# A nanobody interface on a thymidylate kinase-like domain

A tryptophan on one of the target's helices is the most distinctive residue of the site examined here, which also takes in strands, loops and several glutamates. The target was a thymidylate kinase-like domain-containing protein from a marine sediment metagenome. All structures and effects were computed, and none was confirmed by experiment.

Target sequence: MEQLIIFEGISGGGKTTLFTPVHRARNYEDLHIHRFTPTQWVYAQLHDRSVKVEQLQAVEQALEKIVPTLVVWCRPDPQVALDRKLAEGDPNLMEGDFVKADHLYWRYFNEVSTFTRVIELATDKLSVDTCVEIIIEVLREYEDPRS

Starting nanobody: DVQLVESGGGLVQAGGSLRVSCAASGRTLLIYLVGWFRQAPGKEREFVAAINWISGRTYYADSVKGRFTISRDSAKNTVYLQMNSLKPEDTAVYYCAAKRPFSRLRPGEPSNYDYWGQGTQVTVSS

Folding the sequences together gives this model.
């Protein structure tokens, strides 16, 4: 059964690290998106730009009507994410303040988003294999809730 | 198919401490959030504390902040509520609840929890 998996969260949060192994474990049967409505809202807030919240909500609702959707919120401690980006020599200038960005993602998911299936993964505390196992089990439960 | 069993309730004097436990079994990989709620006779069930099963982030009602500590032992699939500086108004049946990842994150809302234990009585005498 094909599902849509949206990887979200701050830079250095593990989105790219999880993308390929999840795709492989699902035999490439699912659709994957790297960042979507949460990032659009968060980046608008960080840069003092307006965004039509109702449009974001409508897009989320329309998408969930078309395909089963899981949002994977990769949420390490923001200092860990920053340290990762600095070690790479490639800090994300769009986010600037990783602590503020983390709080804005929290606000979006709790106050704005209409997505019904959101999981938060502490990618600084869980191994990649454990994160993949959790994601796969959540996808499997949707497909067969009695198994 | 998650089962929750509370234990550790009892009678304690005001100012005392008590630790209640919630043991989870079954399909525990699907647990996202574990919360403690309490209900005194004639009152509505109220939020006490919650812990994210994976990240360990904690949430507390204002009435217990600084006195109660929620924690998890991942090896034992058990959540603990350490209750210090107990008051007679803390007397209630304490319920453990677990939330699957498919809902919005509202740790204080009982309707967002999918599985509930049977409760354990905590009585604080003056």
């Amino acid at each position: 059964m094909e599902q849509l998996i949206i990887f979200e969260g701050i830079s250095g949060g593990g989105k790219t690290t999880l993308f390929t192994p999840v795709h492989r474990a699902r035999n490439y049967e699912d659709l994957h998106i790297h960042r979507f409505t949460p990032t659009q809202w968060v980046y608008a807030q960080l840069h003092d730009r307006s965004v039509k919240v109702e449009q974001l909500q409508a897009v989320e609702q329309a998408l969930e009507k078309i395909v089963p959707t899981l949002v994977v919120w990769c949420r390490p401690d923001p200092q860990v994410a920053l340290d990762r980006k600095l070690a790479e020599g490639d800090p994300n200038l769009m986010e600037g303040d990783f602590v503020k960005a983390d709080h804005l993602y929290w606000r979006y998911f709790n106050e704005v988003s209409t997505f019904t299936r959101v999981i938060e993964l502490a990618t600084d505390k869980l191994s990649v294999d454990t994160c993949v196992e959790i994601i796969i089990e959540v996808l499997r439960e949707y497909e067969d809730p009695r198994s | 198919d998650v089962q929750l069993v509370e234990s550790g309730g009892g009678l304690v004097q005001a100012g005392g401490s008590l630790r209640v436990s919630c043991a989870a079994s079954g399909r525990t990989l699907l647990i996202y959030l574990v919360g403690w709620f309490r209900q005194a006779p004639g009152k509505e069930r109220e939020f006490v504390a919650a812990i994210n099963w994976i990240s360990g982030r904690t949430y507390y009602a204002d009435s217990v902040k600084g006195r109660f500590t929620i924690s998890r032992d991942s090896a034992k699939n058990t959540v603990y509520l350490q209750m210090n500086s107990l008051k007679p108004e803390d007397t209630a049946v304490y319920y453990c609840a677990a939330k699957r990842p498919f809902s919005r994150l509202r740790p204080g809302e009982p309707s967002n929890y999918d599985y509930w234990g049977q409760g354990t009585q905590v009585t604080v005498s003056s």

Residues are numbered sequentially along each chain, without an antibody numbering scheme. Mutations were always in the nanobody, and each design was built on, and compared with, the running best.

## The target's strand and its flanks

Ile54Ser + Phe102Gly outperformed the starting nanobody in silico and became the running best. The start had no reliably modelled position on the target. Now Ser54 in CDR2 rested against the target's Leu126, and Gly102 in CDR3 formed a backbone hydrogen bond with the target's strand residue Val118. Smaller side chains may have allowed a closer approach, although neither mutation was tested alone.

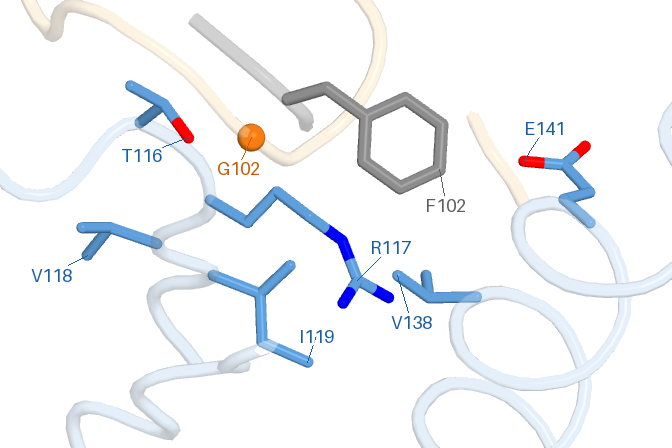
Phe102Gly near target Val118 and Ile119, with the old side chain gray, the new one orange and target residues blue. Dashes in these pictures mark polar contacts in a single prediction; the description keeps to bonds found in a majority of the models.

Ser55Glu + Arg106Asn brought a large predicted loss and was discarded. Ser55 had grazed the target's Ala122 and Lys125, and Arg106 its Asn110. With both replaced, no credible binding mode remained.

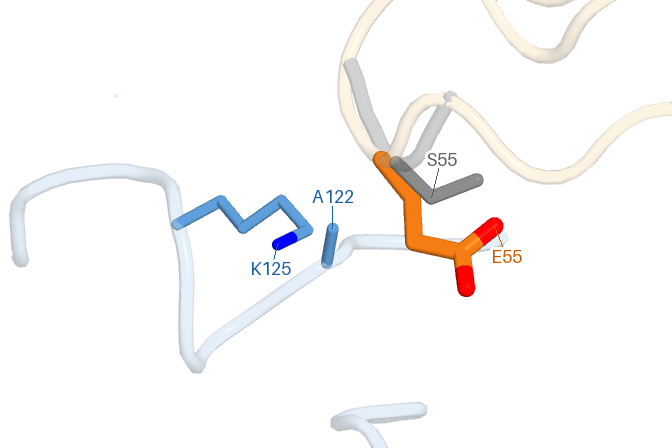
Ser55Glu beside target Ala122 and Lys125.

Leu30Trp + Pro101Ala left predicted affinity about level and was not kept. In CDR1, tryptophan retained leucine's contact with the target's Glu137 and also reached its Val138. Alanine in CDR3 lay against the target's Ile119, as proline had.

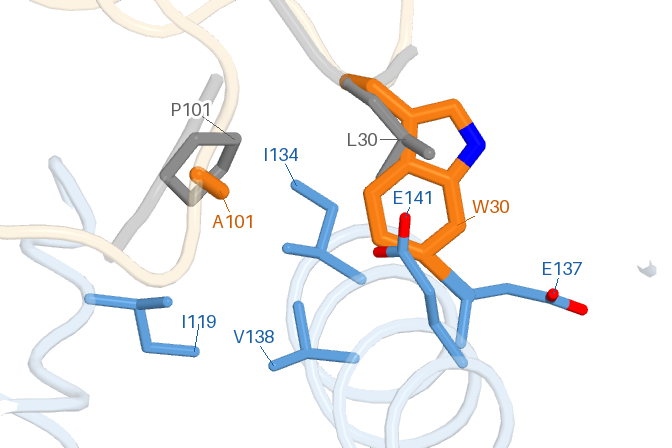
Leu30Trp + Pro101Ala near target Ile119, Glu137 and Val138.

## CDR2 and the surface around the target's Glu120

With Arg57Gln, predicted affinity fell, and the arginine was retained. It had lain against the target's Arg75 despite their like charges, hydrogen-bonded to the backbone of target Pro76 and formed a salt bridge with target Glu120. Shorter, neutral glutamine held no lasting contact. The nanobody shifted, and new contacts through CDR1 and CDR3 apparently did not compensate.

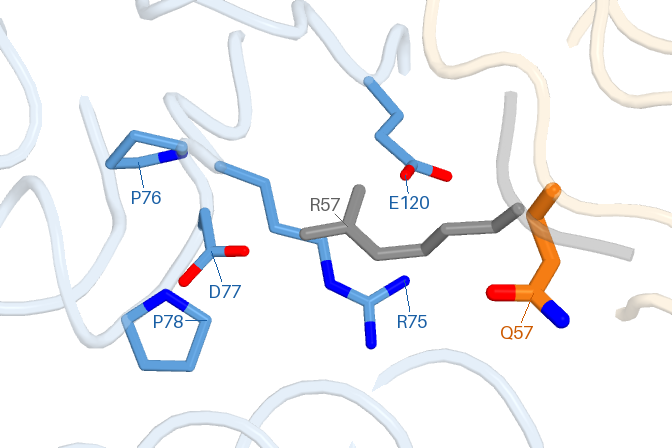
Arg57Gln near target Arg75, Pro76 and Glu120.

Tyr32Asn + Arg106Lys was predicted to stabilize the complex and was carried forward. Tyrosine had packed against and hydrogen-bonded to the target's Glu120, which asparagine only brushed, while lysine settled more fully against target Asn110. The nanobody's Ser103 and Arg104 also gained backbone hydrogen bonds to target Val118 and Thr116, respectively. This longer backbone pairing plausibly explained the gain, but could not be assigned to either mutation.

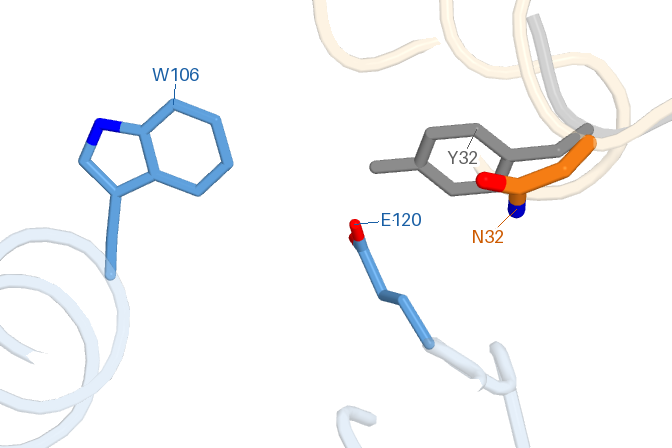
Tyr32Asn near target Trp106 and Glu120.

Arg57Ser + Gly108Arg underperformed badly in silico and was dropped. Serine scarcely reached the target's Arg75 and lost arginine's salt bridge and hydrogen bonds, while position 108 had no persistent contact before or after. CDR1 gained contacts, but the nanobody's Ser54 and Tyr59 came away from target Leu126 and Trp106, suggesting a loosened CDR2.

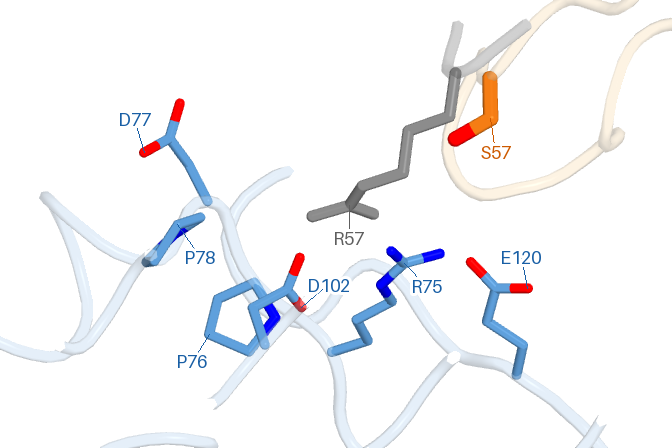
Arg57Ser near target Arg75, Pro76 and Glu120.

Asn32Val + Ser54Tyr was expected to reduce affinity sharply and was set aside. Valine traded a faint contact with target Glu120 for one with target Ile119, and tyrosine extended beyond target Leu126 to Ile134. However, the hydrogen bonds from the nanobody's Arg57 to target Pro76 and from its Ser103 to target Val118 disappeared. The bulky ring may have displaced the loops, though valine could also have contributed.

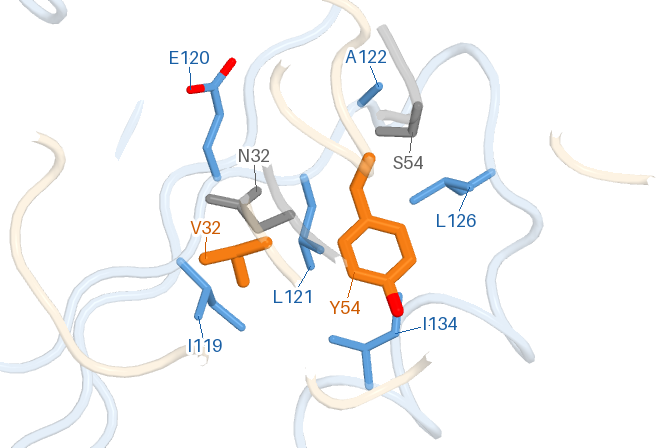
Asn32Val + Ser54Tyr near target Ile119, Glu120, Leu126 and Ile134.

Predicted affinity fell steeply with Ser55Thr, so serine stayed. Threonine made more local contact, packing against the target's Glu120 and Ala122 and hydrogen-bonding through its backbone to target Lys125. Yet the nanobody's Arg57 and Arg104 lost their hydrogen bonds to target Pro76 and Thr116. Even an added methyl group seemed enough to disturb the wider fit.

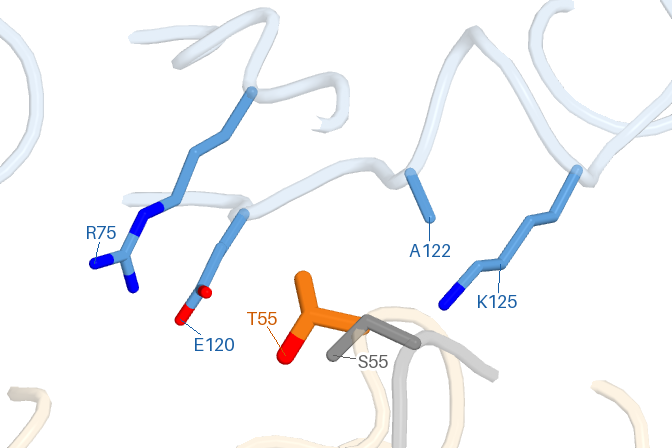
Ser55Thr near target Glu120, Ala122 and Lys125.

## CDR3 between strand and helix

Ser103Met was predicted to destabilize the complex and was not adopted. The backbone bond to target Val118 survived, but the nanobody's Arg104 lost its bond to target Thr116, and its Leu105 left the target's hydrophobic Phe109 and Val118. The longer side chain probably unsettled the adjoining stretch of loop.

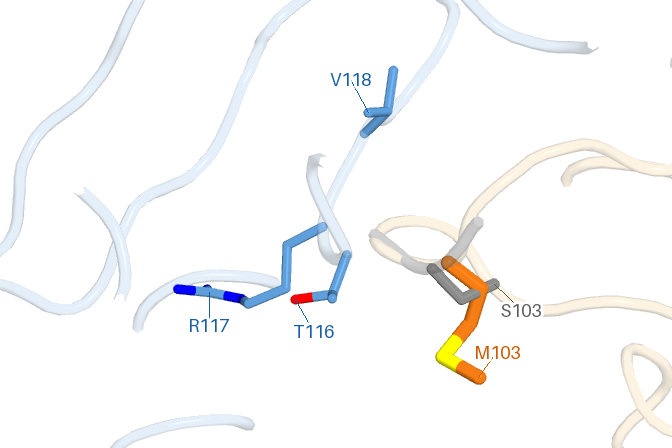
Ser103Met beside target Thr116, Arg117 and Val118.

Ser55Phe + Ser103Asn gave a large predicted loss and went no further. One serine had lightly touched target Ala122 and Lys125, and the other had paired with target Val118. After both were enlarged, the complex could not be modelled with confidence, consistent with limited room at either position.

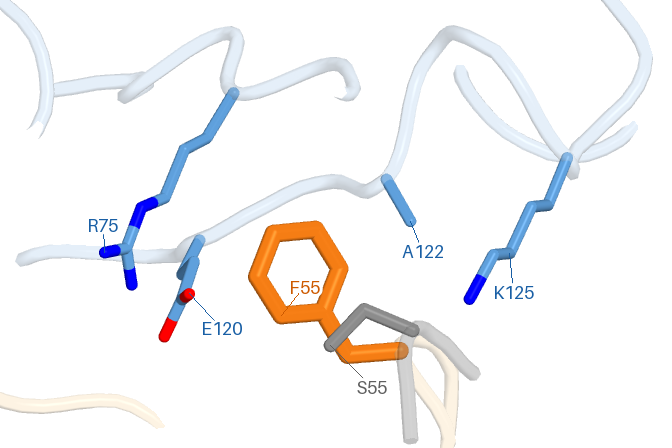
Ser55Phe near target Glu120, Ala122 and Lys125.

Tyr59Phe + Gly102Asp underperformed in silico, leaving the running best unchanged. Without its hydroxyl, the ring at 59 no longer stayed against the target's Trp106. Aspartate kept the backbone bond to target Val118 but brought a charge near hydrophobic residues, and the nanobody's Pro101 lost target Ile134 and Val138. Either mutation could have been responsible, and a new salt bridge from the nanobody's Arg27 to target Glu141 did not offset the cost.

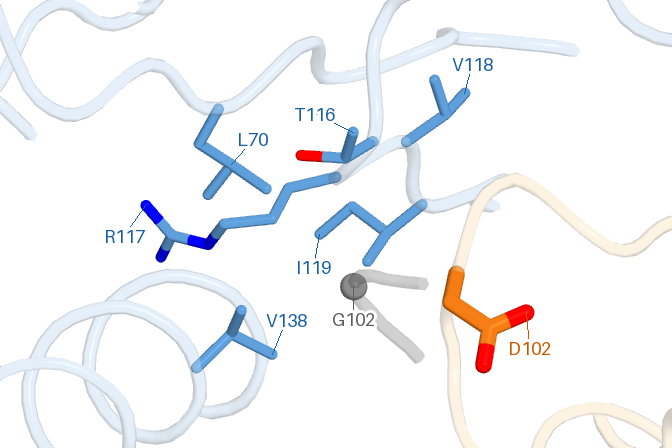
Gly102Asp near target Leu70, Val118, Ile119 and Val138.

Predicted affinity rose with Pro107Met + Gly108Arg, which became the running best. Proline had packed against the target's Trp106, whereas methionine only skimmed that residue and target Asn110. Arginine, like glycine, found no steady partner. The contacts did not explain the gain.

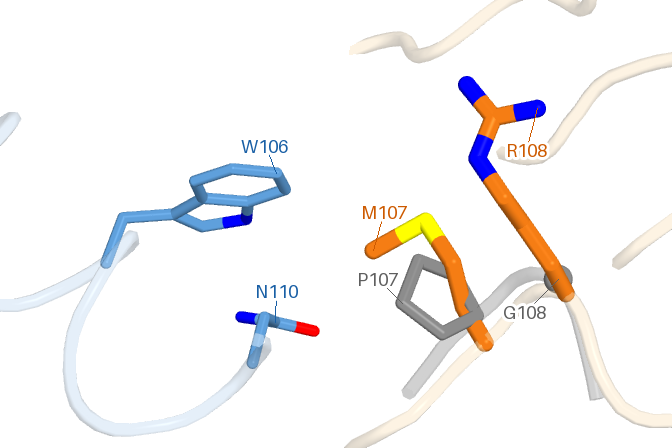
Pro107Met + Gly108Arg near target Trp106 and Asn110.

## The loops around the strand pairing

On this new background, Ser55Thr underperformed severely in silico and was again discarded. Threonine pressed against target Ala122, which serine had merely brushed, while the nanobody's Pro101 lost target Val138. As before, closer local packing came with a loss elsewhere.

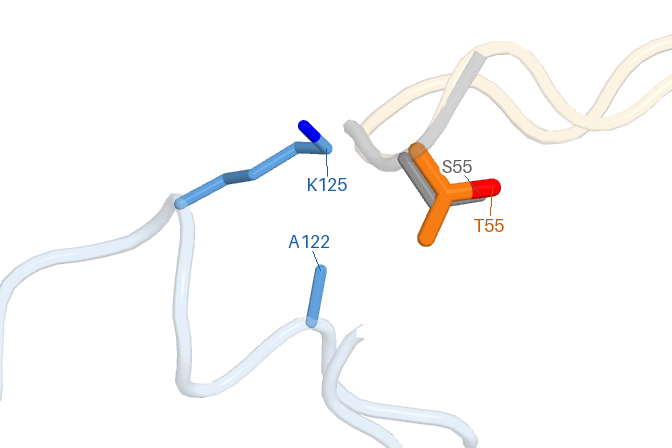
Ser55Thr beside target Ala122 and Lys125.

Arg57Ser, now alone, was expected to reduce affinity and was not kept. Arginine still engaged the target's Arg75 and Pro76, although its salt bridge was now with target Asp102. Serine kept none of these contacts. Together with the glutamine result, this suggested a need for both length and positive charge.

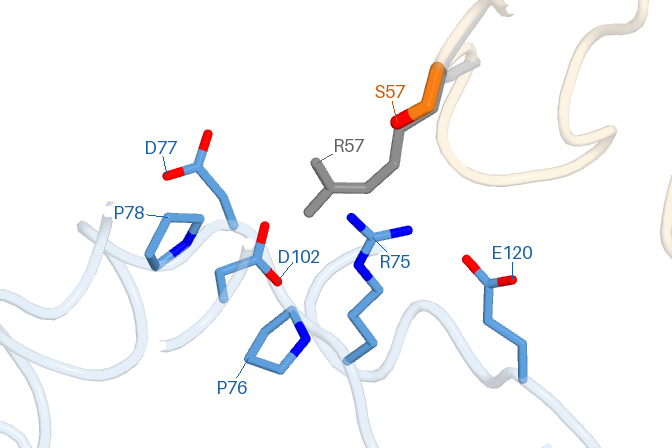
Arg57Ser near target Arg75, Pro76 and Asp102.

Leu30Ala made little predicted difference, and leucine remained. Its light contacts with target Glu137 and Glu141 vanished, as did packing of the nanobody's Leu29 on target Ile134 and its Pro101 on target Val138. Position 30 appeared to contribute little.

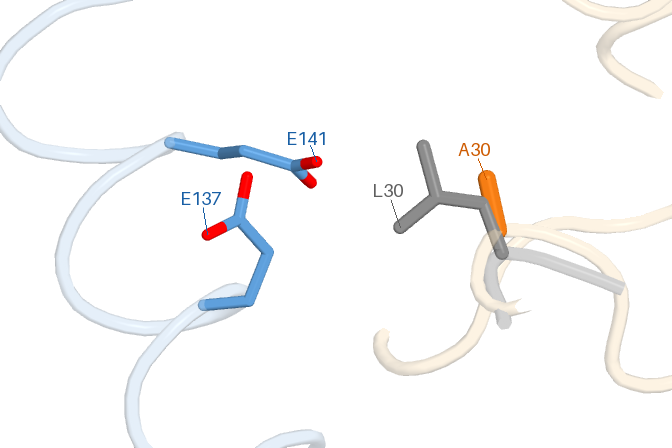
Leu30Ala near target Glu137 and Glu141.

Asn52Gly produced a predicted gain and was carried forward. Asparagine in CDR2 had only just reached the target's Glu120, and glycine made no lasting contact. The nanobody's Asn32, however, gained a hydrogen bond to the backbone of that glutamate, perhaps because removing the side chain made room.

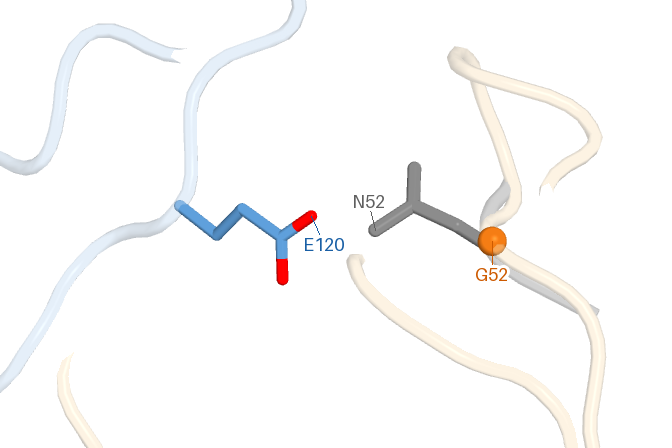
Asn52Gly beside target Glu120.

Arg104Pro left the predicted stability of the complex essentially unchanged and was not retained. Proline, which has no backbone NH, lost the hydrogen bond and most of the packing with target Thr116. The bond from the nanobody's Ser103 to target Val118 also went. The contacts did not show why these losses were tolerated.

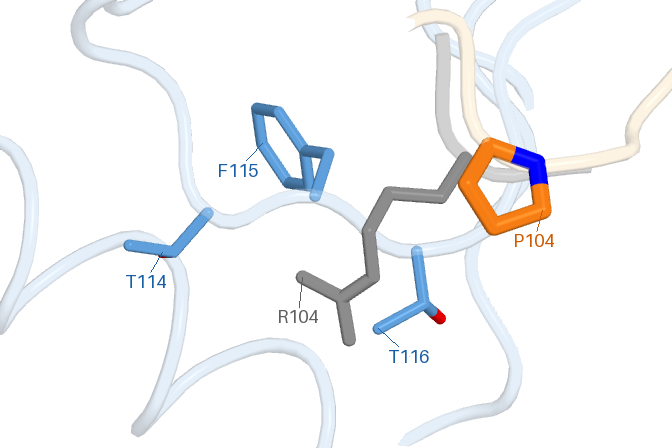
Arg104Pro near target Thr114, Phe115 and Thr116.

Pro101Ala was expected to enhance affinity and became the running best. Proline had touched the target's Ile119, Ile134 and Val138, and alanine kept only Ile119. Meanwhile, the nanobody's Arg27 gained a salt bridge to target Glu141, and its Leu30 reached target Ile134. The smaller residue may have let CDR1 settle closer. Its earlier neutral result, alongside Leu30Trp, suggested that the benefit depended on the surrounding residues.

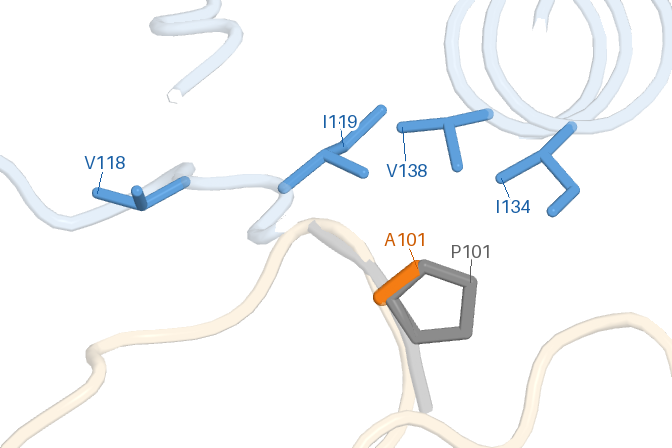
Pro101Ala near target Ile119, Ile134 and Val138.

## What the target asks of a binder

The best design overall carried Tyr32Asn + Asn52Gly + Ile54Ser + Pro101Ala + Phe102Gly + Arg106Lys + Pro107Met + Gly108Arg. It far outperformed the start in silico, and its interface was predicted with confidence.

Final nanobody: DVQLVESGGGLVQAGGSLRVSCAASGRTLLINLVGWFRQAPGKEREFVAAIGWSSGRTYYADSVKGRFTISRDSAKNTVYLQMNSLKPEDTAVYYCAAKRAGSRLKMREPSNYDYWGQGTQVTVSS

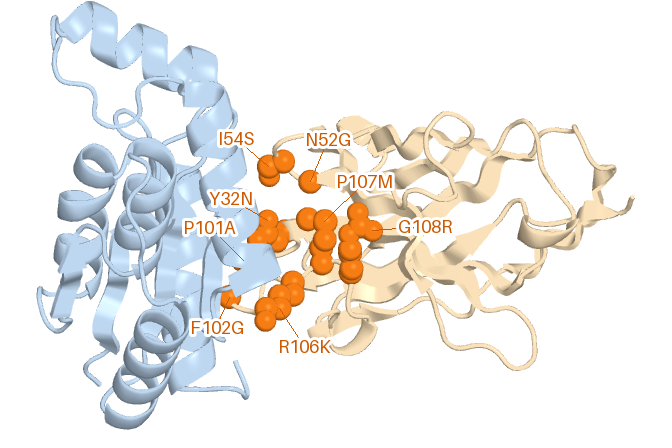
The whole final complex, with the target pale blue, the nanobody pale orange and side chains that differ from the start as orange spheres.

The predictions favored a CDR3 whose backbone paired with the target's Val118 and Thr116, with small residues at nanobody positions 101 to 103. Beside them, Leu105 supplied a hydrophobic side chain for the target's Trp73, Phe109 and Val118, while Lys106 and Met107 met target Asn110 and Trp106.

In CDR2, the models favored long, positive Arg57, reaching target Pro76 and Asp102, and small residues at 52, 54 and 55. The nanobody's Tyr59 packed on target Trp106 and hydrogen-bonded to target Arg75. Along the target's acidic helix, the nanobody's Arg27 paired with Glu137 and Glu141 and its Arg100 with Glu141, while its Leu29 and Leu30 covered Ile134. Nanobody positions 30 and 104 appeared tolerant of change.

The predictions argued against enlarging Ser55, even to threonine, adding bulk at 103, or replacing Arg57 with a shorter, neutral residue. Tyrosine at 54 and aspartate at 102 were also suspect, though each was tested only with another mutation. Extra local contact was generally disfavored when it came at the expense of contacts elsewhere in the interface.